# Editing a minibinder against a bacterial carboxypeptidase regulatory-like domain-containing protein

The target is a bacterial carboxypeptidase regulatory-like domain-containing protein.

Target sequence: MIRALTRTTALAATLAAPLALAPVGAAWAHTPLFSCYDNGDGTVLCEAGFSDGSSASGVAVRVLGADGGVVQESTMDANSEFTFDKPDGDYSVMFDAGEGHQITVPAADIY

Starting binder: DEKRQQIKNQILLHSLKLEKLIKDFLNAPNPGDPEYYAEVKKKAKRYIDMIAHNIEKLYELDQ

Predicted structure:
Amino acid sequence: MIRALTRTTALAATLAAPLALAPVGAAWAHTPLFSCYDNGDGTVLCEAGFSDGSSASGVAVRVLGADGGVVQESTMDANSEFTFDKPDGDYSVMFDAGEGHQITVPAADIY
Amino acid sequence: DEKRQQIKNQILLHSLKLEKLIKDFLNAPNPGDPEYYAEVKKKAKRYIDMIAHNIEKLYELDQ
């Protein structure tokens, strides 16, 4: 006597994968961010901030000439912005967040 | 590498600036000013274009 009835019971594995990507009391990295943009009218706009969204207002910024000399020295404004007249010849812009955190943007990277 | 991280940092900066711009625009007390609308549009386009440019640079590095 052969019984041909086979019931396959599929065990539904409930995959509860709670992807809790909560930052568990972690301090956000305070990475300085700096970028410059050529406005196309003879001026350059630079913008800054930090990776945690905090303001770079009052942070030092310097325009350096072709010889590395300081052409202009200023601070980022209340909007974390700095606009300057493009100097003659080659230049770069240095953002100095202190504590050895300096970012220099060469003119070749400003478009 | 350091080049890739620099590009990521620029994308992050422009994304944060775009978010602030949009939040300020949506909360503006006089949103009907044509000159204000024009300035917001100009800045938003600049941030979007810079983000898109840097995404393309990341793609080139990943090839």

All structures and effects on binding described here are computed predictions, not laboratory measurements.

## The first helix and the strand around target Phe34

Round 1 makes Leu13→Ile in the binder's first helix, and comes out far behind the starting design in the prediction. Leu13 rests against target Leu33, Phe34, Ser35 and Ala48, whereas the isoleucine variant cannot be placed reliably. Isoleucine is just as large but branches closer to the backbone, so shape probably matters here.

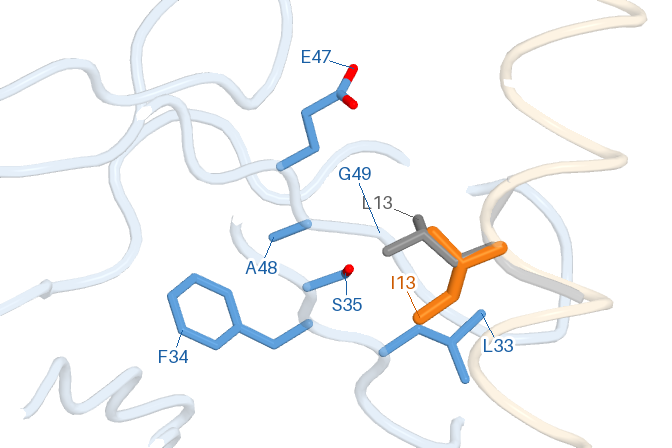
Leu13→Ile overlaid on the earlier pose, with the old side chain gray, the new one orange, and target residues including Leu33, Phe34 and Ala48 blue. In every panel, a dashed line is a polar contact in that particular model; the text follows the consensus of the predictions, so the two can differ.

Round 2 tries Leu13→Lys, which is predicted to be very harmful. Again no dependable binding arrangement emerges. Lysine's charge is probably costly to bury where leucine packs.

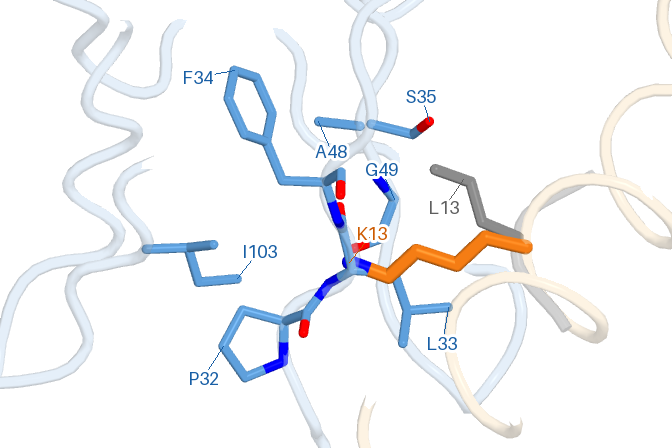
Leu13→Lys overlaid on the earlier pose, near target Leu33, Phe34 and Ala48.

In round 3, Gln10→Asn comes out ahead in the prediction and becomes the running best. Either amide only grazes target Phe34 and Ser35, but other contacts shift. Binder Gln6 gains a hydrogen bond to the target's Phe34 backbone and binder Arg46 settles against target Leu45, while binder His14 loses its hold on target Ser35. The shorter side chain may let the helix seat differently.

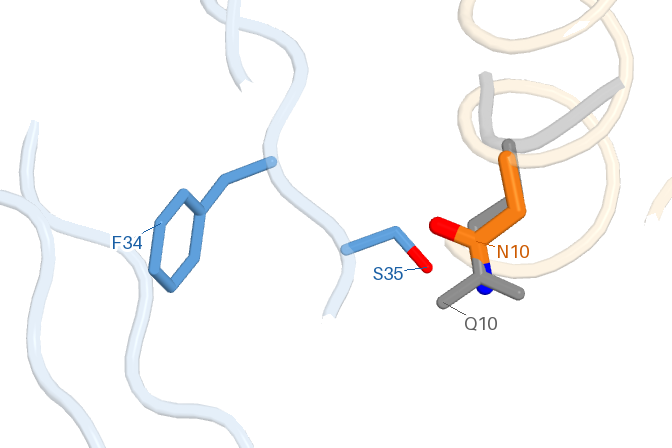
Gln10→Asn beside target Phe34 and Ser35.

Round 4 combines Gln6→Glu/Leu13→Asp/Asn54→Gly and falls far behind the running best in the prediction. The model finds no convincing pose. Aspartate puts a charge in Leu13's packing site, the Gln6 edit alters a hydrogen-bond donor, and glycine may loosen the second helix near target Tyr111. Their effects cannot be separated.

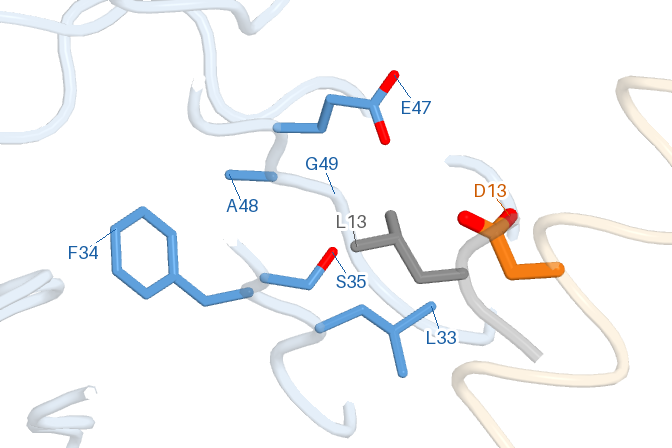
Leu13→Asp among target Leu33, Phe34, Ser35 and Ala48.

## Both helices across the target's strands

Round 5, Asp49→Glu, is predicted to be harmless but is not kept. On the binder's second helix, Asp49 has no lasting contact with the target, and the longer glutamate only brushes target Tyr37.

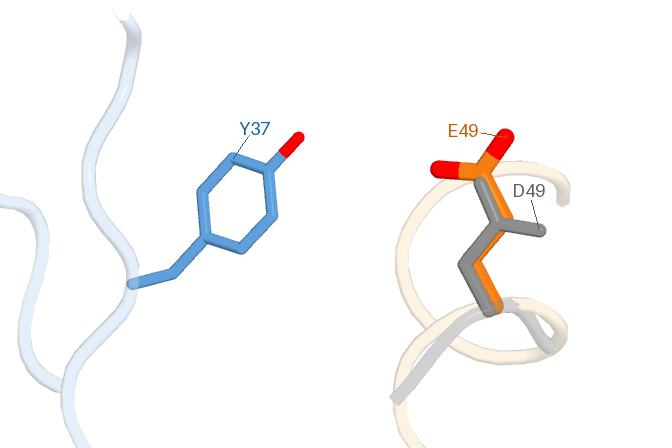
Asp49→Glu near target Tyr37.

With Asn10→Gln/Lys17→Arg/Ile55→Leu, round 6 comes out level in the prediction, so the running best stands. Binder Lys17 hydrogen-bonds to the backbone of target Ala48 and Asn79. Arginine keeps the Asn79 bond and trades the other for salt bridges to target Glu47 and Glu81. The contact shifts of round 3 reverse, and binder position 55 stays off the interface. Gains and losses may cancel.

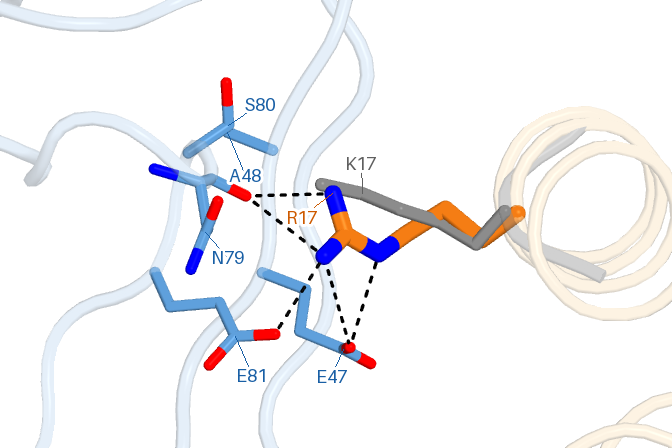
Lys17→Arg with target Glu47, Ala48, Asn79 and Glu81.

Round 7 tests Leu13→Met, and the predicted harm is large. Methionine keeps leucine's partners and also reaches target Glu47. Some polar contacts form elsewhere, but binder Gln6, Lys17 and Tyr47 lose their hydrogen bonds to target Phe34, Asn79 and Glu47, respectively. The longer side chain seems to fit only by disturbing the surrounding interface.

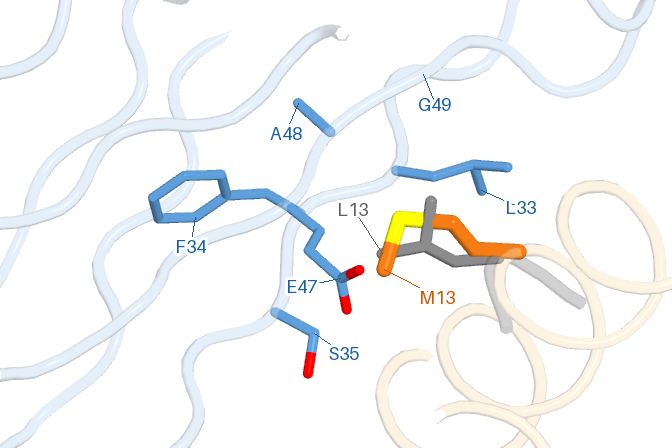
Leu13→Met among target Leu33, Phe34, Glu47 and Ala48.

Lys43→Phe, in round 8, lands far behind in the prediction. This second-helix lysine lies at the edge of contact with target Glu81. Phenylalanine merely skims target Leu45, and binder Arg46 loses its salt bridge to target Glu47. A positive charge probably suits this acidic patch better than an aromatic ring.

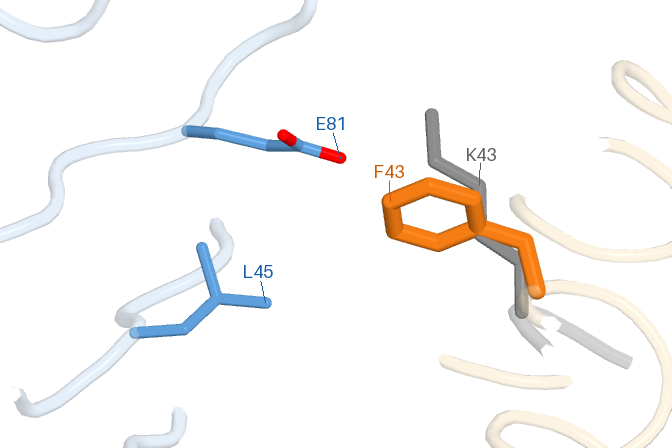
Lys43→Phe near target Leu45 and Glu81.

Round 9 makes Leu13→Ala, which is predicted to be very harmful. The binder no longer has a trustworthy placement. Alanine favors helices, so the likelier problem is that its methyl group cannot fill the space leucine occupies.

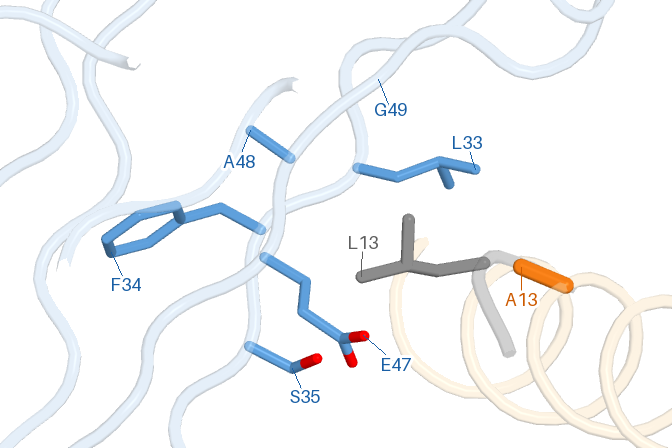
Leu13→Ala facing target Leu33, Phe34, Ser35 and Ala48.

Round 10 joins Gln6→Leu/Asn9→His/Leu13→Ile and comes out far behind in the prediction. No reliable pose remains to show what replaces Gln6's backbone bond or binder Asn9's packing against target Leu33. Leu13→Ile does similar damage alone, so little can be learned about the other two edits.

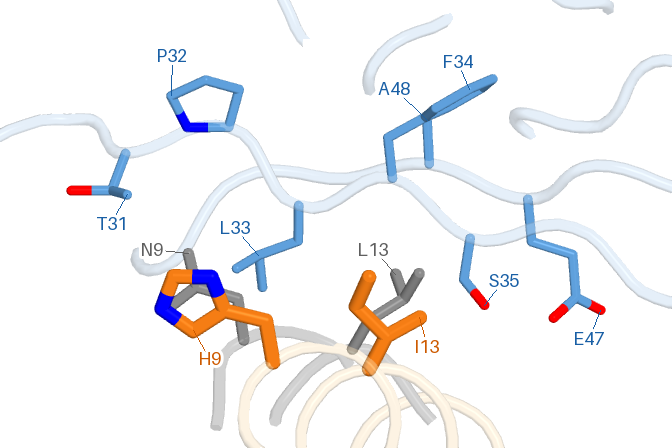
Asn9→His/Leu13→Ile near target Thr31, Pro32, Leu33 and Phe34.

## Binder position 14 and target Ser35

Round 11 introduces His14→Tyr, which is predicted to be helpful and joins Asn10 in the running best. Histidine makes only glancing contact with target Ser35 and Glu47. Tyrosine lies against Ser35 and hydrogen-bonds to it, while binder Lys17 gains a salt bridge to target Glu47. A larger ring bearing a hydroxyl plausibly suits this small polar partner by offering both packing and bonding.

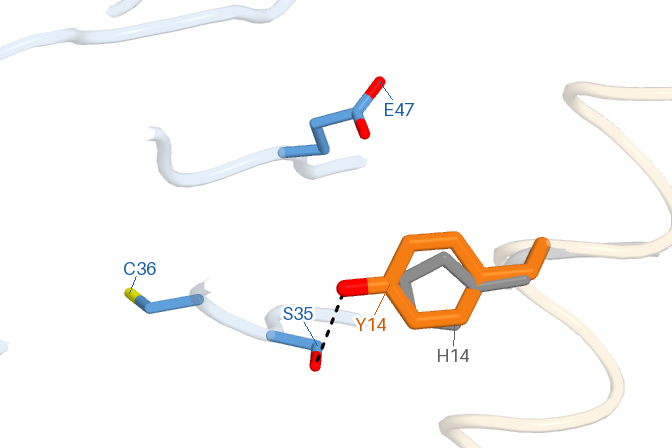
His14→Tyr beside target Ser35, Cys36 and Glu47.

In round 12, Asn9→Asp/Tyr14→Trp/Met50→Leu is predicted to be neutral and is not carried forward. Binder position 9 still meets target Leu33. Tryptophan gives up the Ser35 hydrogen bond but spreads over target Ser35, Tyr37 and Glu47, while binder Leu50 keeps target Tyr37 and loses Tyr111. Binder Lys43 pairs with target Glu81 as binder Gln6 and Arg46 lose contacts. Broader packing may offset the losses.

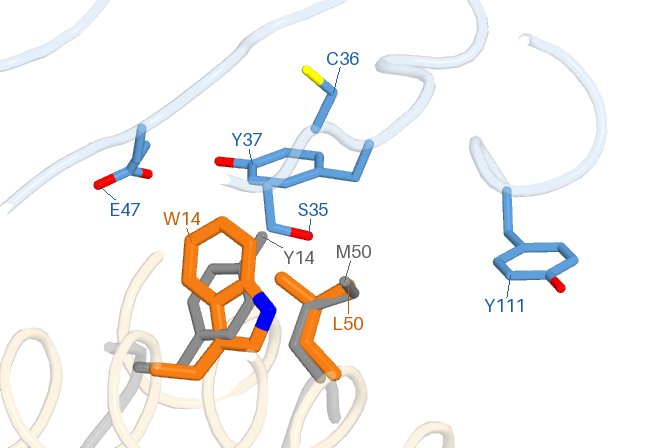
Tyr14→Trp/Met50→Leu with target Ser35, Tyr37, Glu47 and Tyr111.

The prediction puts round 13, Tyr14→Lys, far behind. Lysine still hydrogen-bonds to target Ser35 and adds a salt bridge to target Glu47, but the ring's packing is gone. Binder Lys17 and Arg46 also lose their own bridges to Glu47, which suggests that the new charge competes for a partner already in use.

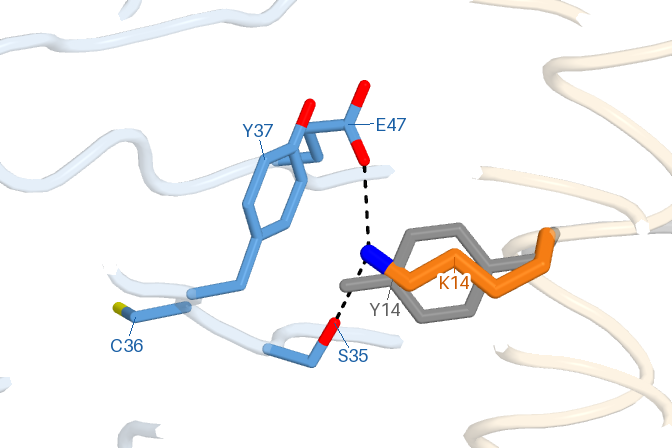
Tyr14→Lys near target Ser35, Tyr37 and Glu47.

## The rim near target Tyr37 and Glu81

Round 14 applies Lys8→Glu/Ile22→Val/Asp49→Glu and comes out ahead in the prediction, so all three enter the running best. Binder positions 8 and 22 make no stable target contact before or after. Binder Glu49 now hydrogen-bonds to target Tyr37, whereas aspartate only brushed Tyr111. Meanwhile, binder Lys17 loses its salt bridge and binder Met50 leaves target Tyr111. The new bond may help, but Asp49→Glu alone was neutral in an earlier design, so no single edit can take the credit.

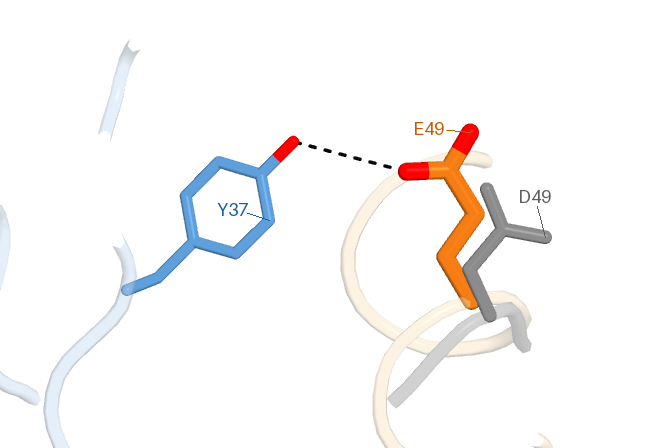
Asp49→Glu beside target Tyr37.

Round 15, Asn10→Phe/Lys43→Arg/Lys57→Ile, is predicted to be very harmful. Phenylalanine presses on target Ser35, arginine preserves the salt bridge to target Glu81, and binder position 57 remains out of contact. Despite gains elsewhere, binder Gln6 and Lys17 lose their bonds to the backbone of target Phe34 and Ala48, and binder Arg46 leaves target Tyr37. Bulk at position 10 may shift the helix, though this round does not isolate it.

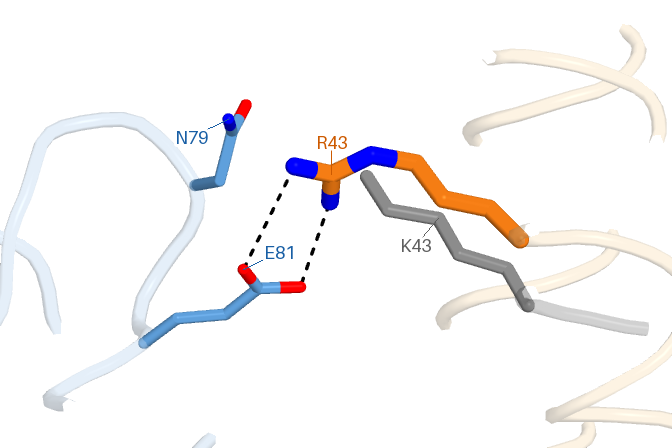
Lys43→Arg near target Asn79 and Glu81.

## The target loops around Asn79 and Ser51

Lys17→Asp leaves round 16 far behind in the prediction. Aspartate cannot donate the hydrogen bonds that lysine gives to the backbone of target Ala48 and Asn79, and its negative charge sits close to target Glu47, probably repelling it. Binder Tyr47 also loses its bond to that glutamate.

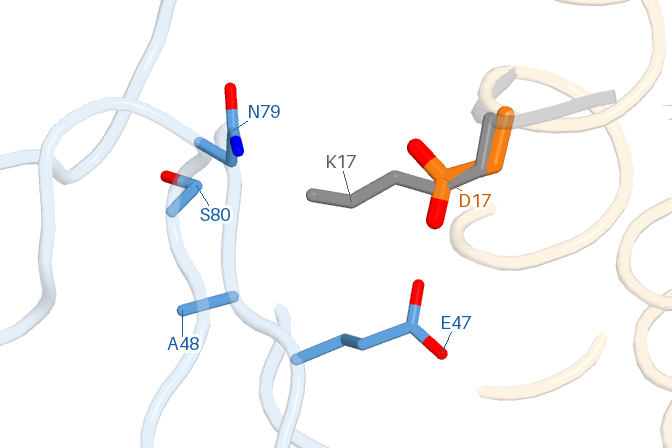
Lys17→Asp with target Glu47, Ala48 and Asn79.

Round 17 makes Leu16→Tyr in the first helix, which comes out behind in the prediction. Leucine rests on target Ser51. Tyrosine keeps that contact, bonds to the Ser51 backbone and reaches target Leu33, while binder Lys17 regains its bridge to target Glu47. These added contacts do not explain the setback.

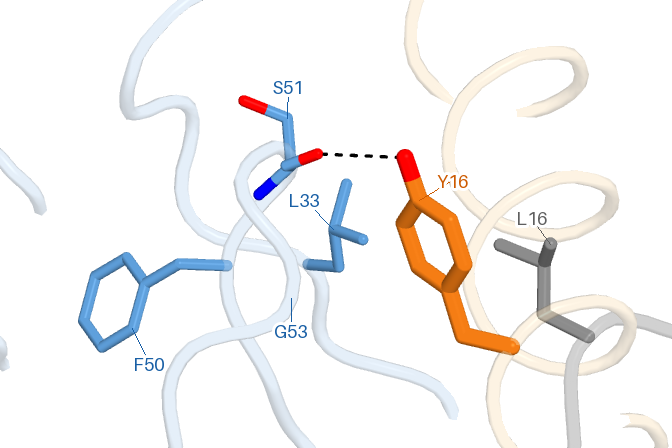
Leu16→Tyr beside target Leu33, Phe50, Ser51 and Gly53.

## The interface as a whole

The overall best is the design from round 14, which carries Lys8→Glu/Gln10→Asn/His14→Tyr/Ile22→Val/Asp49→Glu and comes out far ahead of the start in the prediction.

Final binder: DEKRQQIENNILLYSLKLEKLVKDFLNAPNPGDPEYYAEVKKKAKRYIEMIAHNIEKLYELDQ

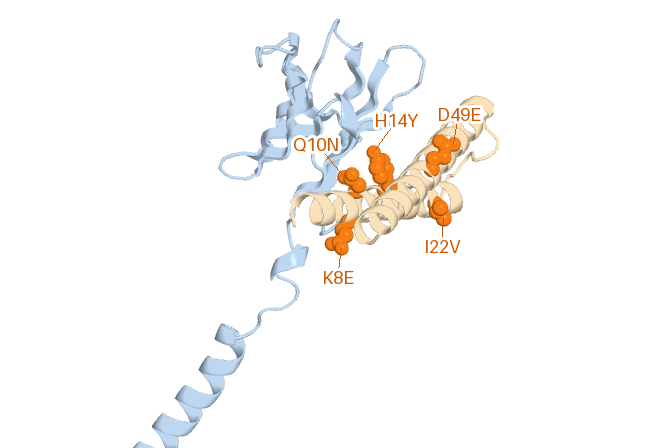
The final complex, with the target pale blue, the binder pale orange and side chains that differ from the start as orange spheres.

On the binder's first helix, the predictions favor leucine at position 13 against target Leu33, Phe34, Ser35 and Ala48. Every replacement tried, whether smaller, longer, differently branched or charged, falls far behind. They also favor a short amide at 10, an aromatic ring at 14 over target Ser35, leucine at 16, and a positive hydrogen-bond donor at 17. Binder Gln6 bonds to the target backbone nearby, while binder Asn9 and Leu12 cover target Leu33.

On the second helix, the favored design sets Lys43 and Arg46 against target Glu81 and Glu47, with binder Tyr47 also bonding to the latter. Binder Glu49 and Met50 meet target Tyr37, and binder His53 meets target Tyr111, though most of these positions are never edited alone.

The predictions argue against an acid at binder position 17, lysine at 14 and phenylalanine at 43. They also caution against judging an edit by its new contacts alone, since several variants add contacts and still come out behind.